User: The target is nucleoid-associated protein IPN74_14000.

Target sequence: MFGNLFGDMEEMQRRLQEKLALIEAEAEAGEGAVKVTANGNREVVNIRINPDLLKNGDPEELEDLLVVAINRALADASEKGGAESQKMMKDLLPPGMDDLLG

Starting nanobody, numbered sequentially along the chain: EVQLVESGGGLVQPGGSLRLSCAASGFTISDYVMSWVRQAPGKGLEWIGRILSDGNTSYNPSLKSLVTISRDNSKNTLYLQMNSLRAEDTATYYCAKDYNFDLGGFVLRLPVYWGQGTTVTVSS

A model of the two together, with the target as the first chain:
């Protein structure tokens, strides 16, 4: 049996997801004009926009840069989170069941 | 209280067939993903396969040609059909109720709630 808790598997999942949220990746677009941070639990946690970009007043350019930076940050964070998820699950799985990752 | 009781184990000759049963109580098996797992003497656990709530099955590739998982929802019972048994299939066989983890978009189904197991010995 996995775990000795009366087992709130939802609680275990929440704890694991909290660990993934600590894994962050930052991506940028427009030579650093937009910077986005995402975490391994698939959340955008911060957006920073260079004030100089705002001087030009082109909302469509800003929106385009945000889409790029957001998608890059989420992809990078997901890659880091996937590696960590495999490590965490390997430590929790009974011997011989590593192949259940999927 | 969730309970799983495996049965149908025993002594069988090489090349033989055997069907194991898992009677479930405290929940409806068709609402959950159910697995079979085995452990040979002195060896680690080996996952055999699972049946999803919709009835679709998936199997350990090394065992896929030897086993079939099915269920009878009216009896709340899970089955494992095993064919062409070999000495290396000697093990204690467990049924299990899976729990689905969602870890950052990865879904992992783990057999978390287990029965007591039923022992299969393949020997001439």
């Amino acid at each position: 049996m996995f775990g000795n808790l009366f087992g709130d598997m939802e609680e275990m999942q929440r704890r694991l997801q909290e660990k993934l949220a600590l894994i962050e990746a930052e991506a940028e677009a427009g030579e650093g004009a937009v910077k986005v941070t995402a975490n391994g639990n698939r959340e955008v946690v911060n957006i920073r926009i260079n004030p100089d970009l705002l001087k030009n007043g082109d909302p469509e350019e800003l929106e385009d840069l945000l889409v790029v930076a957001i998608n890059r940050a989420l992809a990078d964070a997901s890659e880091k989170g996937g590696a960590e998820s495999q490590k965490m699950m390997k430590d929790l799985l009974p011997p011989g069941m590593d192949d259940l990752l999927g | 209280e969730v309970q799983l009781v495996e049965s149908g184990g025993g002594l069988v000759q090489p090349g033989g067939s055997l069907r194991l049963s898992c009677a479930a109580s405290g929940f409806t098996i068709s609402d959950y993903v159910m697995s079979w797992v085995r452990q040979a003497p002195g060896k680690g656990l080996e996952w055999i396969g699972r049946i999803l709530s919709d009835g679709n099955t998936s199997y350990n590739p090394s065992l896929k040609s030897l086993v079939t998982i099915s269920r009878d929802n009216s009896k709340n019972t899970l089955y494992l059909q095993m064919n062409s048994l070999r000495a290396e299939d000697t093990a204690t066989y467990y049924c299990a109720k899976d729990y689905n983890f969602d870890l950052g978009g990865f879904v992992l189904r783990l057999p978390v709630y287990w029965g007591q197991g039923t022992t299969v010995t393949v020997s001439s």

Model: All structures and binding outcomes here are computed predictions, not measurements.

User: If the starting binder acquires L108Y in CDR3, which way does binding move?

Model: Sharply upward, by prediction. The starting binder has no reliable pose, whereas Y108 packs against target S85, Q86, M89 and L101 and hydrogen-bonds to S85 and the Q86 backbone. A ring with a polar tip seems to suit this partly polar helix surface. This variant becomes the reference.

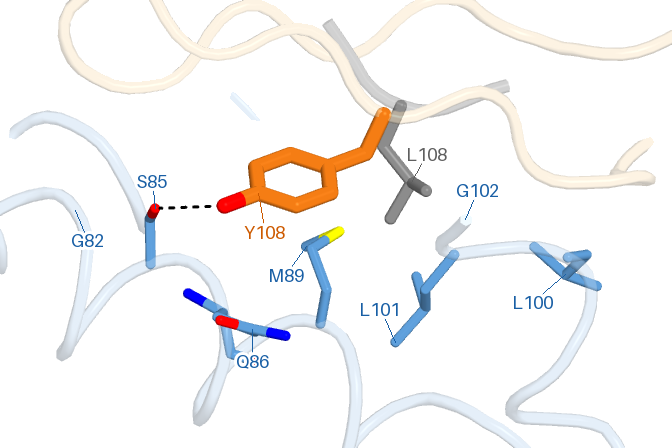
L108Y, with the old side chain gray, the new one orange, and target residues including S85, Q86 and M89 blue. In every panel, a dashed line is a polar contact in that particular model; the discussion ignores those that don't recur across predictions.

User: Evaluate the effect of L103Y, also in CDR3.

Model: Predicted affinity falls steeply. Binder L103 nestles against target L16, S85 and M89, but with tyrosine no dependable pose emerges. The ring may be too bulky for that spot.

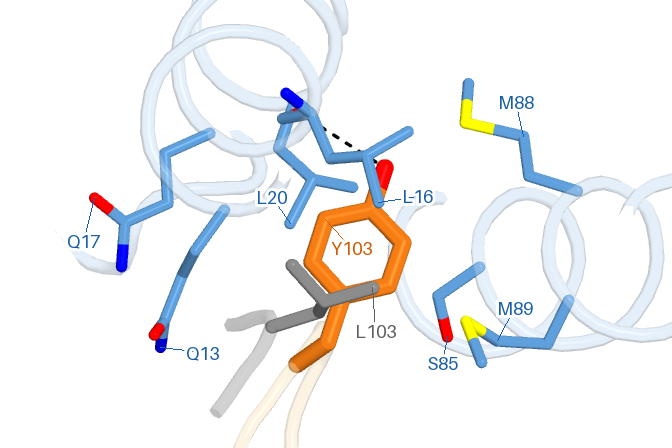
L103Y beside target L16, S85 and M89.

User: Does L103G gain or lose affinity compared with the reference?

Model: It is predicted to lose a great deal, and its placement becomes uncertain. Glycine has no side chain to cover target L16 and M89, so a hydrophobic anchor is probably lost.

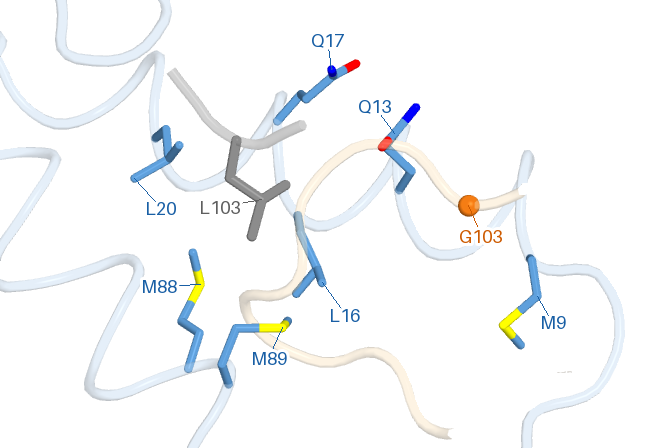
L103G laid onto the reference pose, with target L16, L20 and M89.

User: Weaker or stronger: the binder with N100Y in CDR3?

Model: Weaker, in the prediction. Both asparagine and tyrosine only graze target Q13, so local contacts do not explain it. Elsewhere, binder N60 loses its hydrogen bond to target D99. The reference stands.

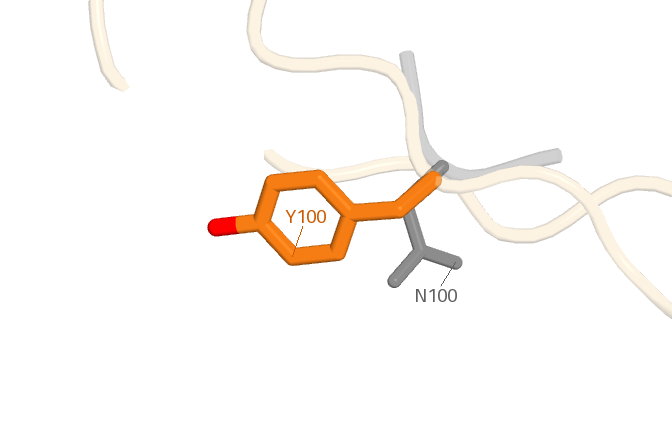
N100Y, with no target residue close enough to draw.

User: Where does binding go if the reference takes L103T?

Model: Far downward, the predictions suggest, with no convincing bound arrangement. Threonine is shorter and more polar than leucine, and probably cannot reproduce its fit against target L16, S85 and M89.

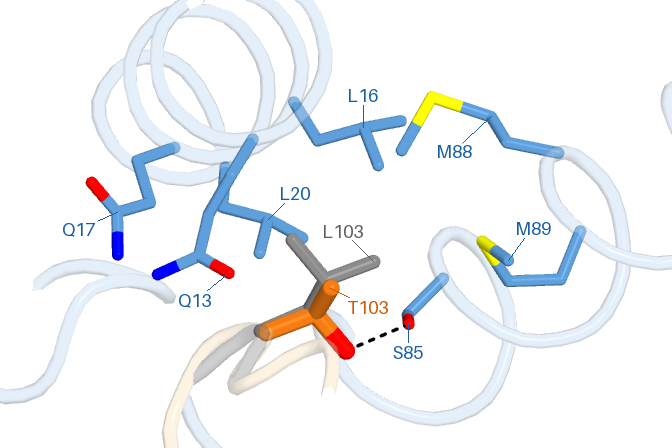
L103T near target L16, S85 and M89.

User: What does V112W in CDR3 do to affinity?

Model: Computed affinity decreases. Tryptophan lies against target F6 and M9 as valine does, but the backbone hydrogen bond with target L5 disappears, as does the bond from binder N60 to target D99. The large ring may nudge the loop out of place. V112 stays.

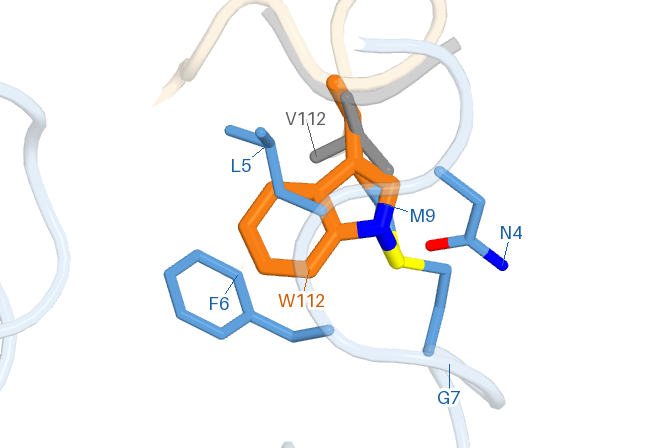
V112W with target L5, F6 and M9.

User: Does the Y108H variant gain or lose affinity?

Model: Neither; predicted affinity is roughly conserved. Histidine keeps the hydrogen bond to target S85 and the packing with S85, Q86 and M89, suggesting that these matter most. It gives up target L101 and the Q86 backbone bond, while binder L45 and N60 lose target P94 and D99 respectively, all at no evident cost. The reference keeps Y108.

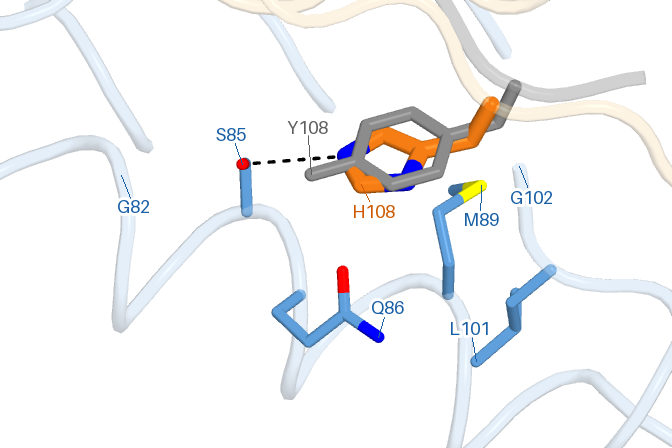
Y108H beside target S85, Q86 and M89.

User: Is the binder weaker or stronger with L103H?

Model: Weaker, as modelled. Histidine touches target L16, L20 and S85 and hydrogen-bonds to S85 and the L16 backbone, but lacks leucine's contact with M89. Other contacts rearrange, with binder Y108 losing its packing against target S85. The new polar bonds apparently do not repay the lost hydrophobic fit, and L103 stays.

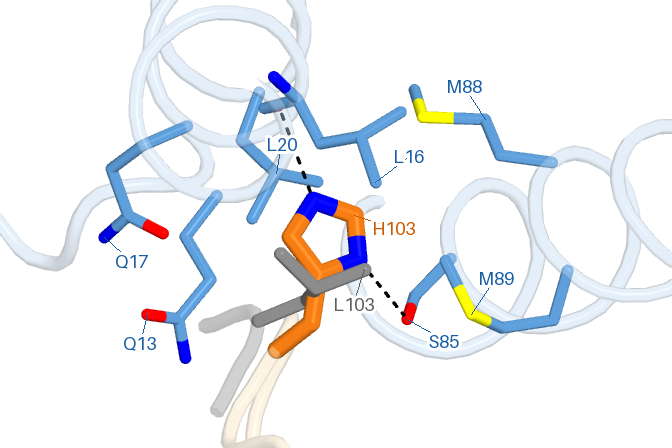
L103H among target L16, L20, S85 and M89.

User: Suppose the reference acquires N100E. Which way does binding move?

Model: Upward, by prediction. Like asparagine, glutamate only brushes target Q13, so its own contacts give no explanation. Farther away, binder V37 and L45 move from target M97 and P94 onto target L100, and binder L110 gains target L101, so the effect may be indirect. The reference is now N100E+L108Y.

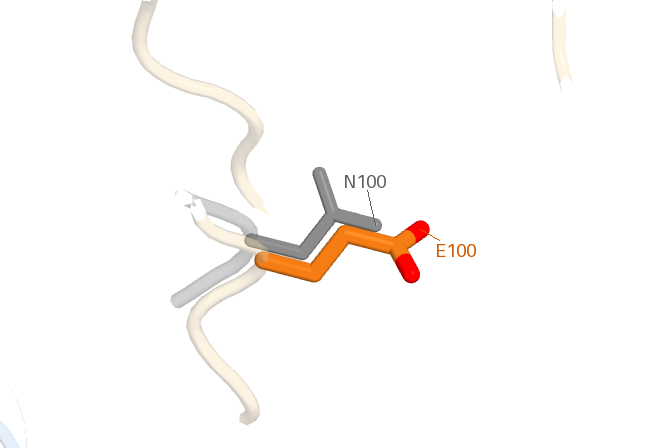
N100E, with no target residue within drawing range.

User: Evaluate D102Q in CDR3.

Model: There is no discernible effect on predicted affinity. Binder D102 hydrogen-bonds through its backbone to target Q13 and Q17, while glutamine merely skims them. Shifts elsewhere may compensate, including a new backbone bond between binder W47 and target G96. The change is not carried forward.

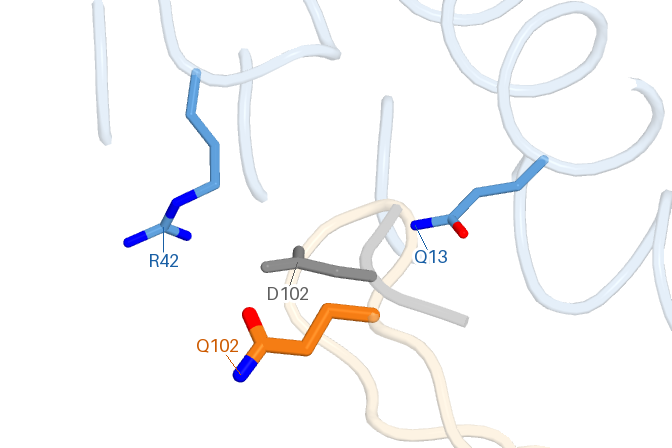
D102Q with target Q13 and R42.

User: Does L103R gain or lose affinity against the reference?

Model: It loses heavily in the prediction, leaving no trustworthy pose. A long, charged side chain is probably a poor match for target L16 and M89, the greasy residues that leucine covers.

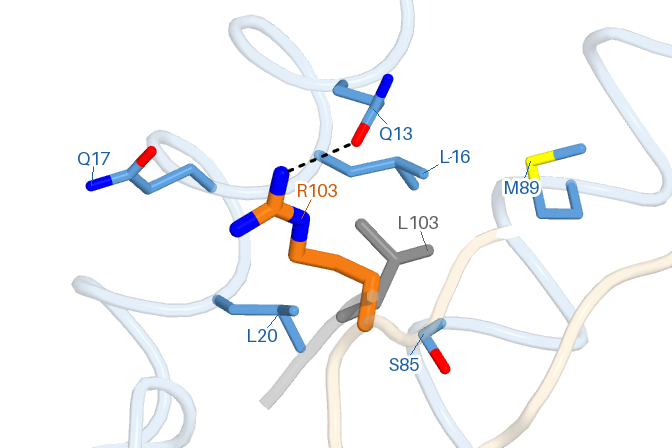
L103R near target L16, S85 and M89.

User: Weaker or stronger: the binder with E100H?

Model: It is expected to be weaker. Either residue scarcely reaches target Q13, but with histidine, binder L45 and W114 lose target L100, and binder L110 loses target L101. Looser packing there could contribute, though the link to this change is unclear. E100 stays.

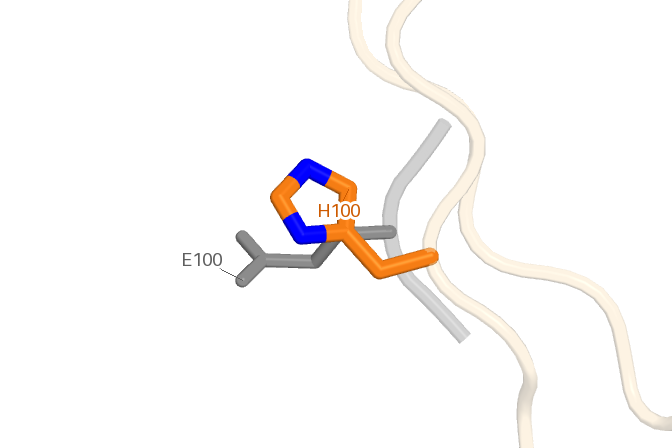
E100H, with no target residue near enough to show.

User: If the reference takes V112T, where does binding go?

Model: Probably nowhere; the prediction stays flat. Threonine, close to valine in shape, keeps target F6 and M9 and adds a backbone bond with target L5. Binder V37 and L45 trade target L100 for M97 and P94, so that switch alone does not seem to decide outcomes. The reference retains valine.

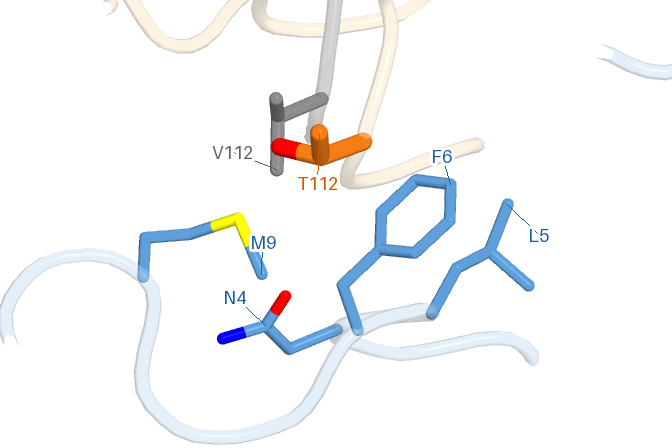
V112T beside target L5, F6 and M9.

User: How does Y99F in CDR3 affect affinity?

Model: Predicted affinity increases. Tyrosine rests against target M9 alone, whereas phenylalanine also reaches E10 and Q13. Removing the hydroxyl plausibly lets the ring settle closer along this helix. The reference becomes Y99F+N100E+L108Y.

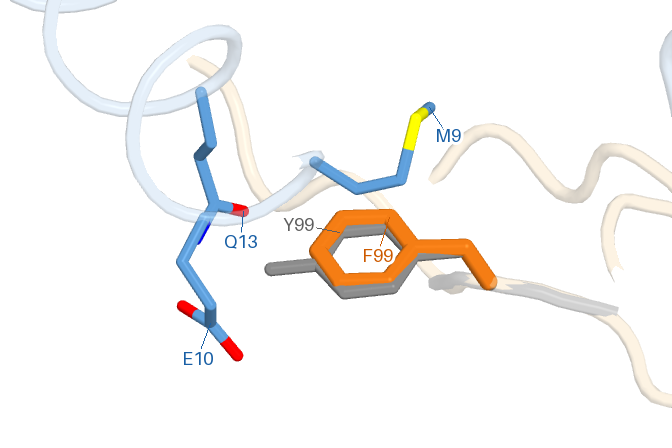
Y99F with target M9, E10 and Q13.

User: Does this reference gain or lose affinity with E100N?

Model: It loses predicted affinity. Contact with target Q13 stays marginal, while binder V37 and L45 leave target L100 and binder L110 exchanges target L101 for M89. This trial supports keeping glutamate alongside F99, although direct contacts still do not say why.

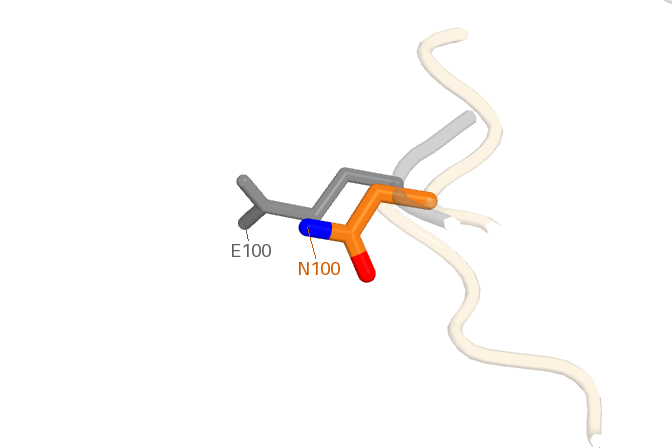
E100N, with no target residue close enough to appear.

User: Weaker or stronger with Y108D?

Model: Much weaker, by prediction, and the binder can no longer be placed reliably. Aspartate is short and charged, and presumably cannot span target S85, Q86 and M89 as a tyrosine or histidine ring does. Y108 stays.

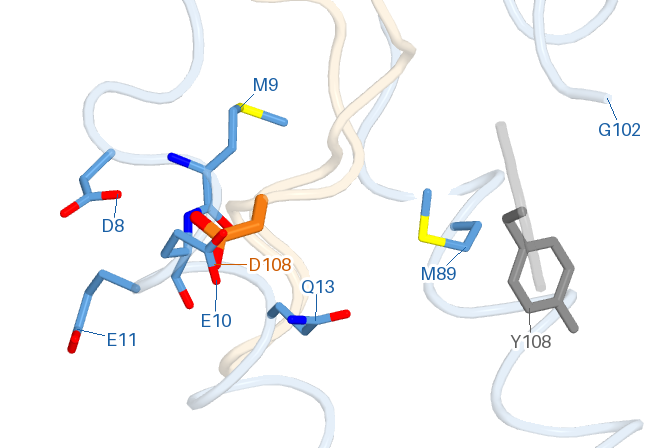
Y108D laid onto the reference pose, with target residues including M9, E10, Q13 and M89.

User: Which direction does binding take with D102N?

Model: It is predicted to stay about level. Asparagine preserves the backbone hydrogen bonds to target Q13 and Q17, so the negative charge here appears dispensable. The reference is unchanged.

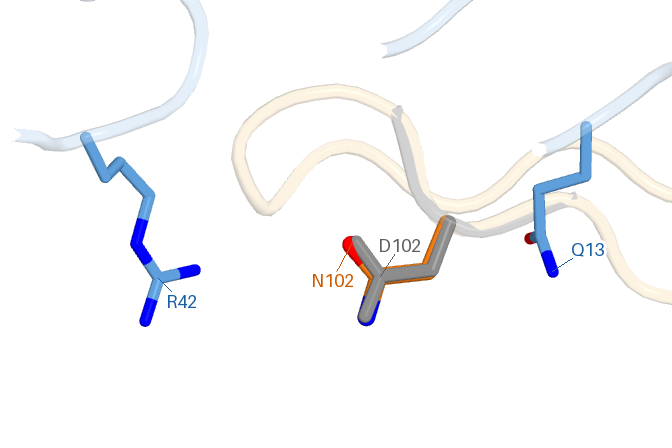
D102N near target Q13 and R42.

User: Evaluate the effect of F99R.

Model: Computed affinity drops sharply. Arginine keeps target M9, but replaces phenylalanine's packing against E10 and Q13 with a salt bridge and a hydrogen bond. Binder V37, L45 and L110 also lose target L100. Polar bonds must compete with water, and here they probably cannot make up for a well-seated ring. F99 stays.

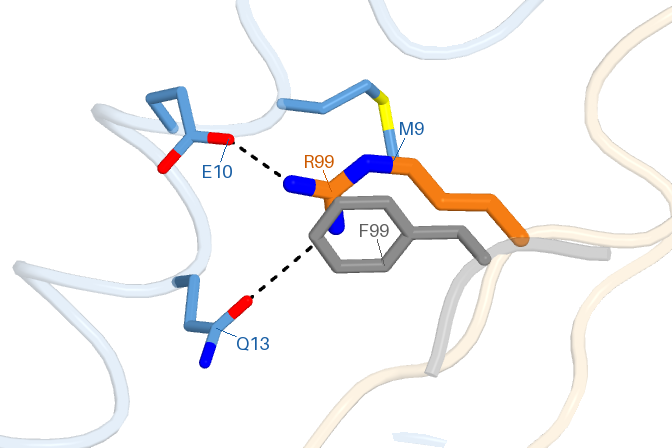
F99R beside target M9, E10 and Q13.

User: Does G104L in CDR3 gain or lose affinity?

Model: It loses affinity, as modelled. Glycine lightly touches target L20, G40, N41, R42 and S78, while leucine presses against target Q17, L20 and A21 and bonds through its backbone to R42. Those added contacts do not explain a loss; the loop may need glycine's small size or flexibility. The change is dropped.

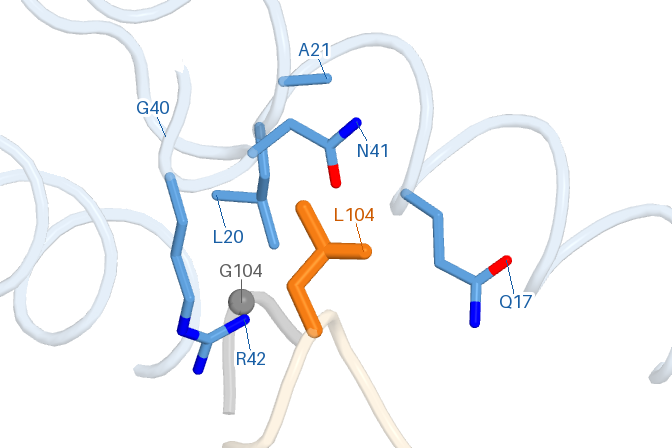
G104L among target Q17, L20, A21 and R42.

User: Which design is best overall?

Model: Y99F+N100E+L108Y, which is predicted to bind far better than the start, with moderate confidence in its modelled interface.

Its sequence: EVQLVESGGGLVQPGGSLRLSCAASGFTISDYVMSWVRQAPGKGLEWIGRILSDGNTSYNPSLKSLVTISRDNSKNTLYLQMNSLRAEDTATYYCAKDFEFDLGGFVYRLPVYWGQGTTVTVSS

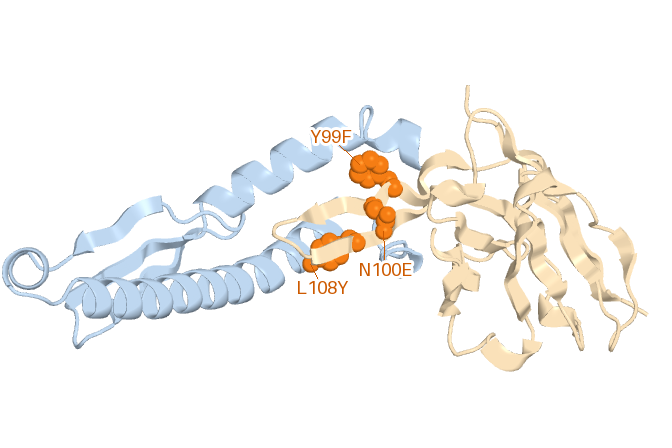
The whole final complex, with the target pale blue, the binder pale orange, and the side chains from Y99F+N100E+L108Y as orange spheres.

User: What does this target want from a binder?

Model: The predictions favor a largely hydrophobic CDR3 laid across the target's helices. Binder position 103 prefers leucine, against target L16, S85 and M89, over every replacement tried. Position 108 suits a hydrogen-bonding ring, tyrosine or histidine, beside target S85, Q86 and M89. Position 99 does best with phenylalanine along target M9, E10 and Q13.

Binder F101 also spans target M9, M12, Q13, L16 and M89, while binder L110, P111 and framework V37, L45, W47 and W114 gather around target L100, though no trial tests these residues.

Elsewhere in the binder, the predictions favor glutamate at 100, glycine at 104 and a compact valine or threonine at 112, while 102 accepts aspartate, asparagine or glutamine. They argue against tyrosine or histidine at 100, leucine at 104 and tryptophan at 112, and most strongly against replacing L103 or introducing arginine at 99 or aspartate at 108.